A glycine, flanked on its strand by a glutamate and an alanine, sat at the heart of the site on this target, a VOC domain-containing protein from Sphingomonadaceae. The binder was a 71-residue minibinder. All structures and outcomes here were computed, not measured.

Target: MDGSAGAFGPLFQIGYVTRNIQFGLATLDGMGATRIDLLEDYRDTDGNPVMIRALSHLMLGDIEIELIEPRPDWPSVYLDALPDRSDQIALHHLGYRQPDVKAWEEVRERALASGLSIAMEGATPRARFAYLDTCDSVGHFTEIVFREESASV

Starting binder: MRYGDVEILSMRVSGETFTVTLQSKPGASISKILRALDVLLGVDNVEDYLLNINVDGSGRAVVDFRKEILN

A model of the two together, with the target as the first chain:
């Protein structure tokens, strides 16, 4: 039955953006989240800066939290959602997981056919993601994700 | 360089990475972009060298490959 998990599949992640990842980590710790990882001064394998300065994943119960501090001088989908002050975090996206690339592509194509646009998408060898621009309707992006079970995204 | 809806805007090597910046049409699938790069770069399957690809809402993409793609 193709409707068992809804149009986007199961919700698995809540994404936040912040100007100050250490404040965000302290806030989420106070809410009972357990940190999985933290990458600061995030760079590619050649040492070049990328659009995200710092990134952390945490678990809050069964939900994964993705906390992102974007680089302020680097245009990205994360900047428009940033809160005004550095002592805040703000909701950026809800993430929904697809079981394989085919399912992910089908959801992506249905979203486009329904009139949604993709603000950004990307891939690595083991993962695909897309931010569907649902900001005007629900106040945040809707992210669709395929991720191999051993892959980090 | 152009093939189909994909136009290469720049290419560079930095360290171990070969980076292509390109323009495609909004909503073009990543698989279709990579298949166009097979043709444009003369490589059997560029995806074998792929490190990451990011595409914005206008269809502008940045693609990082392992530099061995140039061998």
């Amino acid at each position: 039955m193709d409707g068992s998990a809804g149009a986007f599949g199961p919700l698995f992640q809540i994404g936040y953006v912040t100007r100050n990842i250490q404040f965000g980590l302290a806030t989420l710790d106070g809410m009972g989240a357990t940190r999985i990882d933290l990458l600061e001064d995030y760079r590619d394998t050649d040492g070049n800066p990328v659009m995200i300065r710092a990134l952390s994943h945490l678990m809050l119960g069964d939900i994964e939290i993705e906390l992102i501090e974007p680089r302020p001088d680097w245009p990205s989908v994360y900047l428009d959602a940033l809160p005004d002050r550095s002592d805040q975090i703000a909701l950026h996206h809800l993430g929904y997981r697809q079981p394989d690339v085919k399912a992910w592509e089908e959801v992506r194509e249905r979203a486009l056919a329904s009139g949604l646009s993709i603000a950004m998408e990307g891939a690595t060898p083991r993962a695909r993601f897309a931010y569907l621009d649902t900001c005007d309707s629900v106040g945040h992006f809707t992210e669709i994700v395929f991720r191999e079970e051993s892959a980090s995204v | 360089m152009r093939y189909g809806d994909v136009e290469i805007l720049s290419m560079r090597v930095s360290g171990e990475t070969f980076t292509v910046t390109l323009q495609s049409k909004p909503g073009a699938s990543i698989s279709k972009i990579l298949r166009a790069l097979d043709v444009l770069l003369g490589v059997d399957n560029v995806e074998d060298y792929l490190l990451n690809i990011n595409v914005d809402g206008s269809g502008r993409a940045v693609v990082d490959f392992r530099k061995e793609i140039l061998n």

Initially, the binder's third strand paired with that target strand through backbone hydrogen bonds: I53 to A123, V55 to E121, and G57, just beyond, to A119. From the binder's helix, I30 lay against target E121, G122 and A123, and S31 hydrogen-bonded to target R128. Binder G27 and A28 made backbone hydrogen bonds to target R108.

With I30L, S31N and I53V engineered in, the target was predicted to find the binder a far looser partner. No reliable pose emerged. Both isoleucines had touched the target strand, so altered shape there may have mattered, but the three mutations could not be separated.

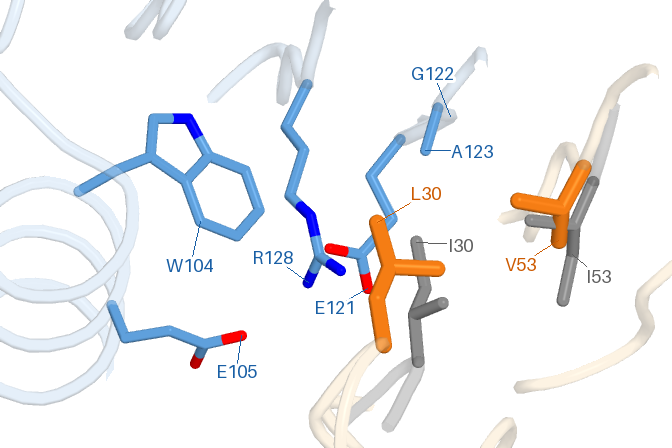
I30L and I53V near target E121, G122 and A123, with old side chains gray, new ones orange and target residues blue. Dashes in these pictures mark polar contacts in a single prediction; the text follows the consensus of the predictions, so the two can differ.

Next came I30M and V55F. Predicted call: greatly reduced binding. Again the complex could not be placed with confidence. Both original residues had rested on target E121, where a longer chain or a ring perhaps lacked room.

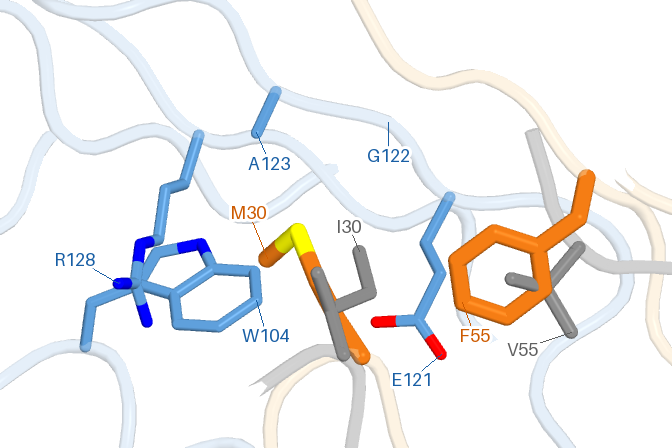
I30M and V55F beside target W104, E121 and G122.

After S29G and I53S, the complex was expected to form about as readily. Loop position 29 only grazed target R108 either way. S53 kept the backbone pairing with target A123 and replaced isoleucine's packing with another hydrogen bond to that backbone, suggesting that a hydrophobe was optional here. The starting binder remained the working design.

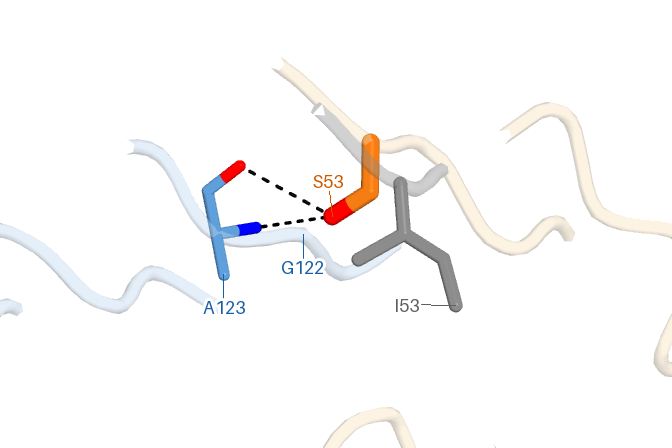
I53S with target G122 and A123.

Carrying E47D and L50I, the binder was predicted to attach much less firmly. In this loop, the shorter D47 lost glutamate's faint contact with target R128, while I50 brushed target P125 as leucine had. Such small changes hardly explained the drop.

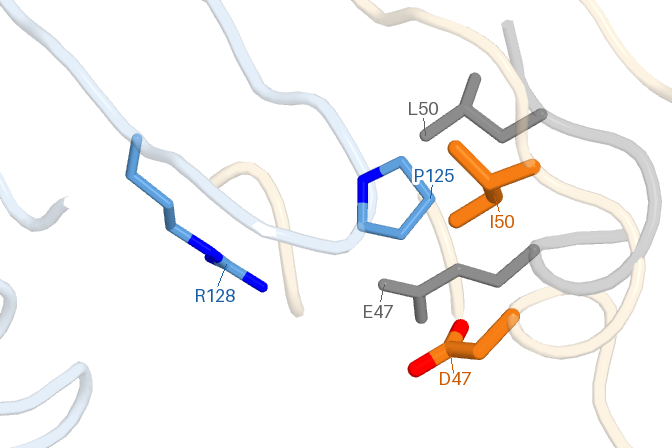
E47D and L50I near target P125 and R128.

S29T with L51F made the binder a far looser partner in the prediction. T29 still skimmed target R108, and F51, on the third strand, added only a glancing contact with target T45. The contacts offered no clear cause.

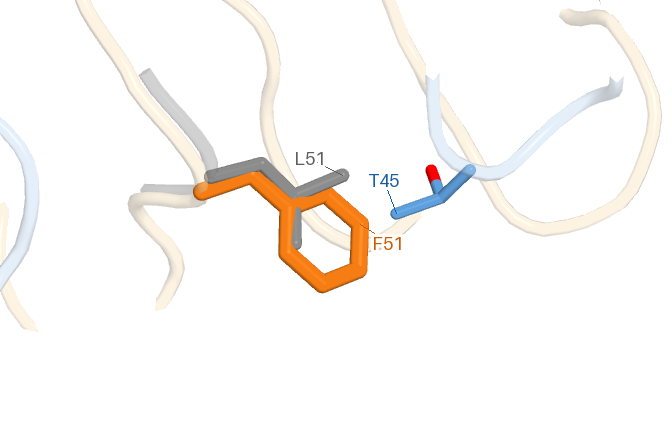
L51F beside target T45.

For T17R and V55T, the computed call was sharply reduced binding. T17, on the second strand, had hydrogen-bonded to target D46, and V55 had packed against target E121. With no trustworthy pose afterwards, either mutation could have been responsible.

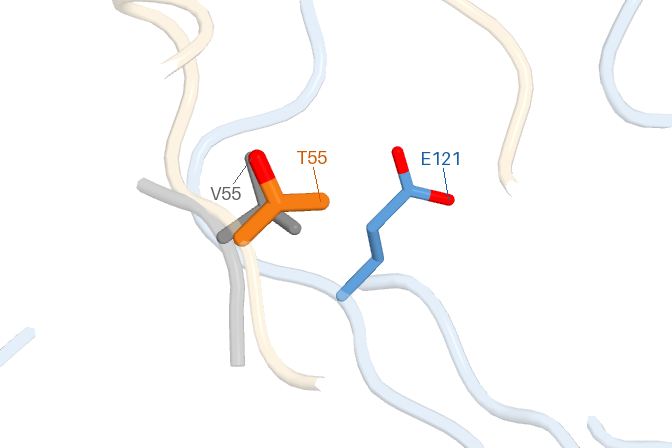
V55T beside target E121.

With E16H, I53Y and V55G, the complex was expected to form far less readily. H16 lost a marginal loop contact with target D46, and the strand pairing slipped by two residues: Y53 now bonded to target E121, and G55 to target A119. This shifted register was presumably a poorer fit.

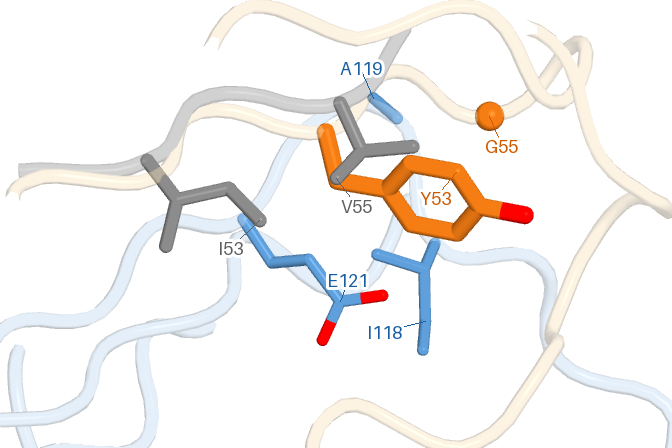
I53Y and V55G near target I118, A119 and E121, with the old binder laid onto the new pose.

Carrying N52Y and N54Y, the binder was predicted to attach more firmly. Both third-strand asparagines had scarcely reached the target, whereas Y52 packed against target T124 and Y54 against target M51 and M120. The rings plausibly covered surface that the small amides had left open. This became the working design.

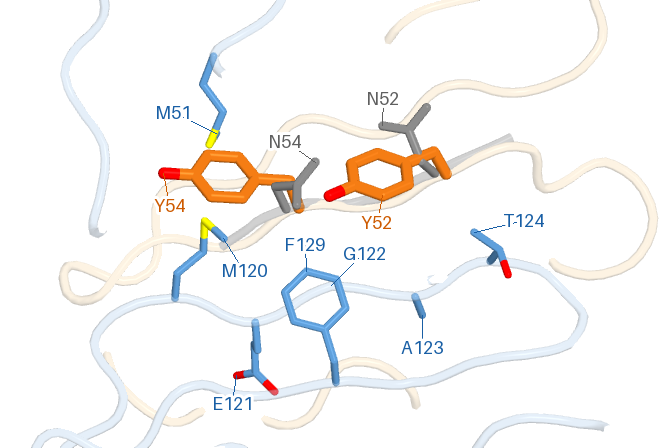
N52Y and N54Y with target M51, M120 and T124.

Given I53V and G57L, the binder became a much looser predicted partner. V53 kept isoleucine's contacts with target A123, but L57 lost the backbone bond to target A119, and binder V55 stopped packing on target E121. I suspect the loop needed glycine's backbone freedom, though G57L was never tested alone.

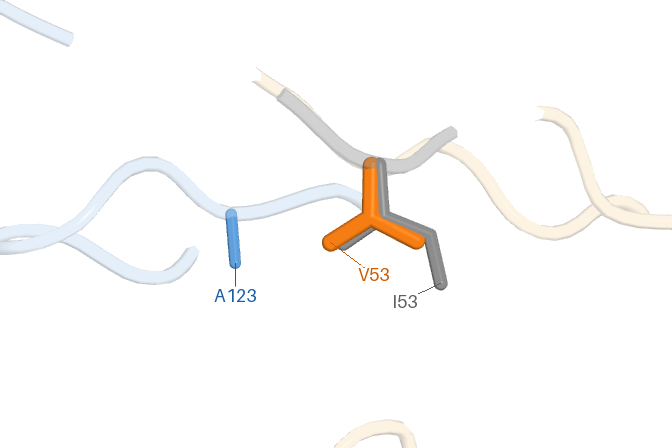
I53V beside target A123.

Then came Y52D and Y54L. Predicted call: enhanced binding. D52 gave up the packing on target T124, while L54 traded target M51 and M120 for F129. Leucine against that aromatic ring may have been the better hydrophobic fit, and position 52 evidently did not require a ring. Both mutations were carried forward.

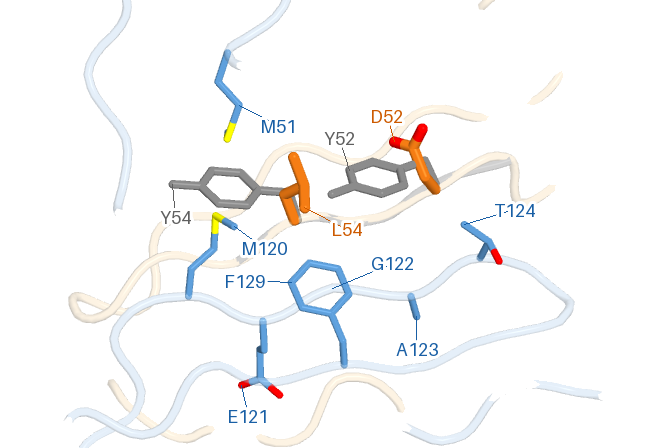
Y52D and Y54L with target M120, T124 and F129.

After A28L, S31D and D64N, the complex was expected to form more readily. L28 kept the backbone bond to target R108. S31 had by now been hydrogen-bonding to target E105 and R128, and D31 instead formed a salt bridge with R128, despite the like charge of E105 nearby. On the fourth strand, N64 gained a hydrogen bond to the backbone of target R43.

Binder R12, T19 and D52 also picked up target D46, T45 and Y42, respectively. No single mutation could be credited, and all three joined the working design.

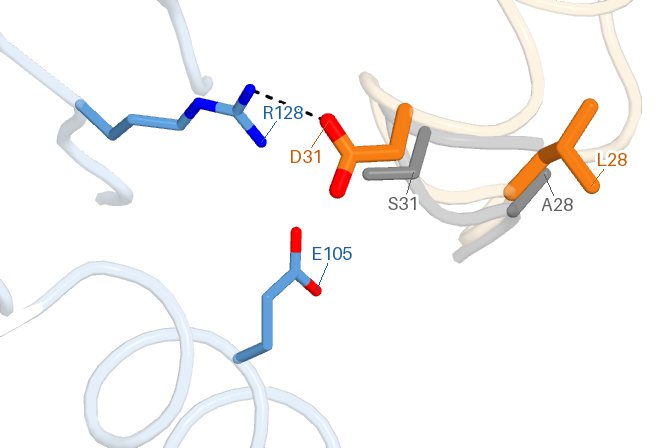
S31D and A28L, shown with target E105 and R128.

Carrying L51E and D56S, the binder was predicted to attach about as firmly. Before and after, these third-strand positions only brushed the target, 51 near P125 and 56 near A119 and M120, which probably explained the indifference. Neither mutation was kept.

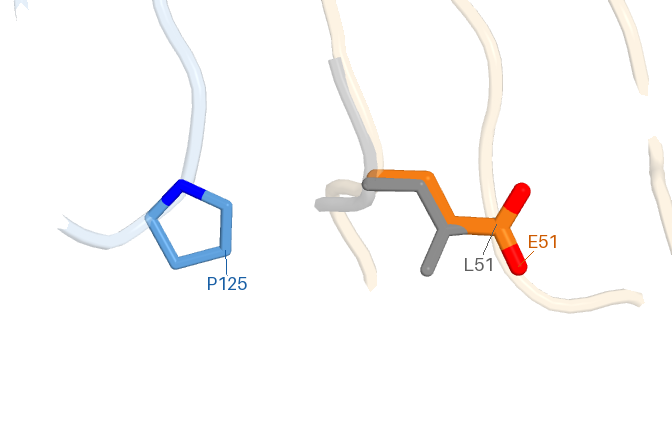
L51E beside target P125.

With L54M and N64W engineered in, the target was expected to find a looser partner. M54 retained leucine's packing on target Y42 and F129 and added M120. W64 exchanged the bond to target R43 for packing on Y42, while binder R12 and T19 lost their contacts. Extra bulk around Y42 may have been unwelcome.

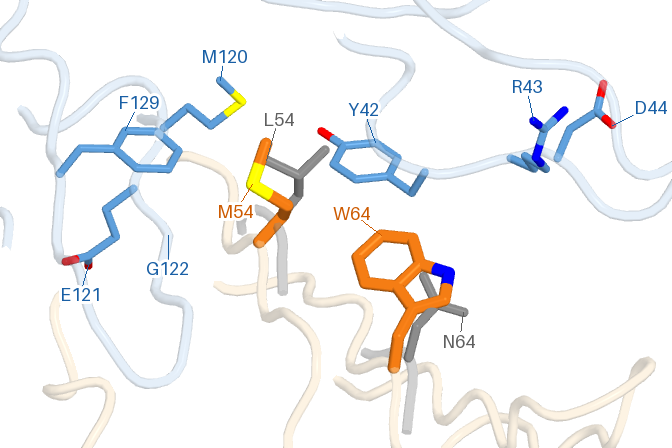
L54M and N64W with target Y42, R43, M120 and F129.

For I30K and L51I, the predicted call was greatly reduced binding, and no dependable pose remained. L51 had been peripheral, whereas I30 had lain over target G122. A glycine leaves bare backbone for a neighbor to cover, and lysine was probably the wrong shape and too polar for the job.

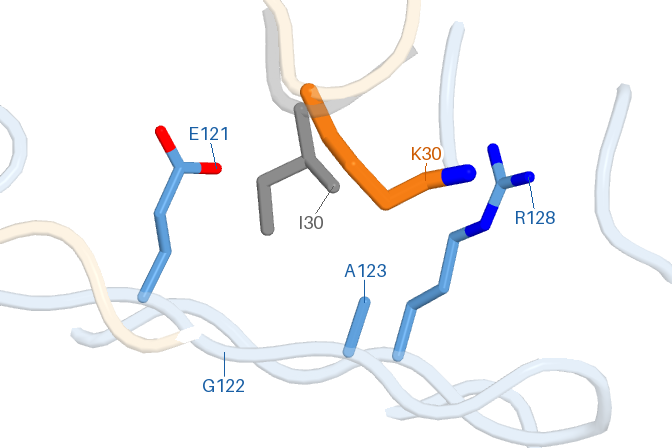
I30K beside target E121, G122 and A123.

After R12H and V55P, the complex was expected to form far less readily. H12, on the first strand, lost the salt bridge to target D46. P55 lost the backbone bond to target E121 and rested on target A119 in a different pose. Proline has no amide hydrogen to donate, which likely disrupted the pairing.

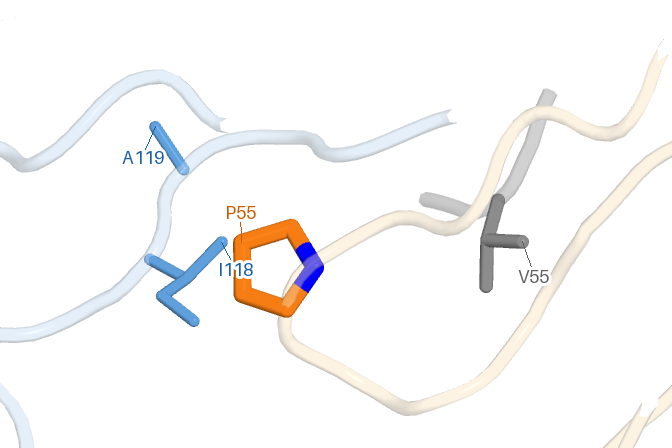
V55P near target I118 and A119, with the old binder laid onto the new pose.

Carrying R12S, T19S and V62S, the binder was predicted to attach with roughly equal firmness. The serines, all on strands, dropped the salt bridge to target D46 and the packing on target T45 and W74. Binder contacts with target Y42 and R43 vanished too, so this flank apparently contributed little. The working design stood.

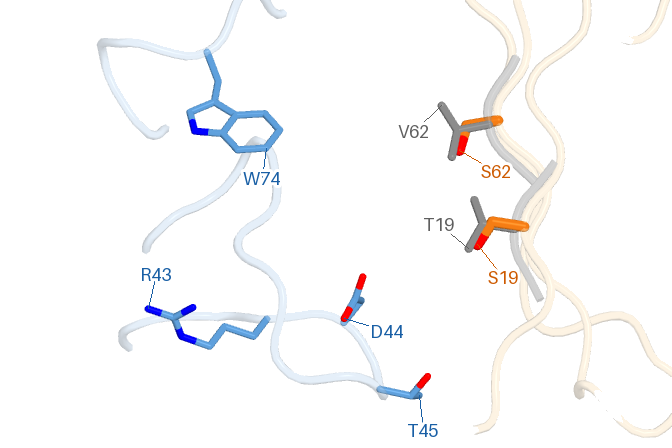
T19S and V62S near target T45 and W74.

With T19K, T21N and V55K, the binder was an essentially unchanged partner in the prediction. The second-strand mutations lost contact with target T45, and the Y42 and R43 contacts went again. K55 preserved valine's backbone bond and packing with target E121 and added a salt bridge to it, perhaps offset by repulsion from target R108. These mutations were not kept.

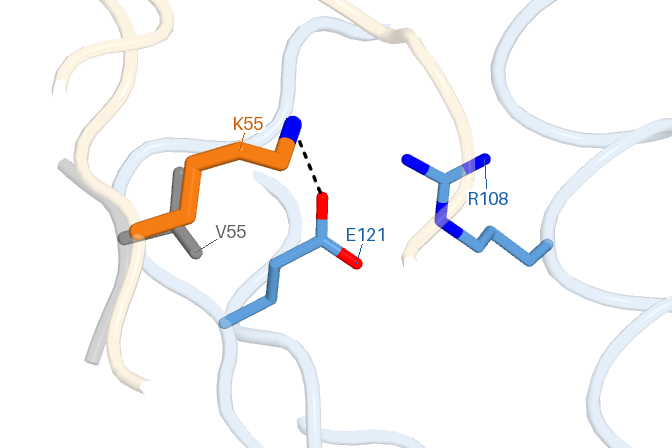
V55K with target R108 and E121.

The best design overall carried A28L, S31D, N52D, N54L and D64N. It was predicted to bind far better than the start, with a confidently modelled interface.

Final binder: MRYGDVEILSMRVSGETFTVTLQSKPGLSIDKILRALDVLLGVDNVEDYLLDILVDGSGRAVVNFRKEILN

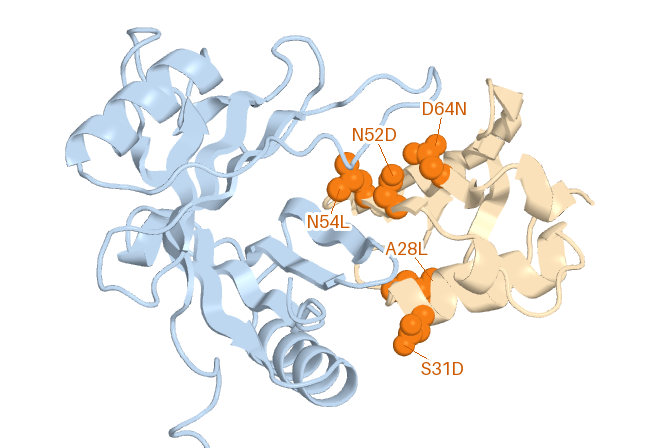
The final complex, with the target pale blue, the binder pale orange and side chains that differ from the start as orange spheres.

Above all, the predictions favored an intact backbone pairing of binder positions 53, 55 and 57 with target A123, E121 and A119, plus isoleucine at binder 30 over target G122. Every design replacing I30 lost its pose, although each carried other mutations. Position 53 tolerated serine and 55 tolerated lysine, while 57 looked safest as glycine.

Around that core, the best predicted combination had leucine at binder 54 against target F129, acidic residues at binder 31 and 47 forming salt bridges with target R128, and the backbone of binder 27 and 28 bonded to target R108. Contacts with the target's Y42 to D46 loop seemed optional. The models argued against proline, glycine, threonine or phenylalanine at 55, tryptophan at 64 together with methionine at 54, and anything that shifted the strand register.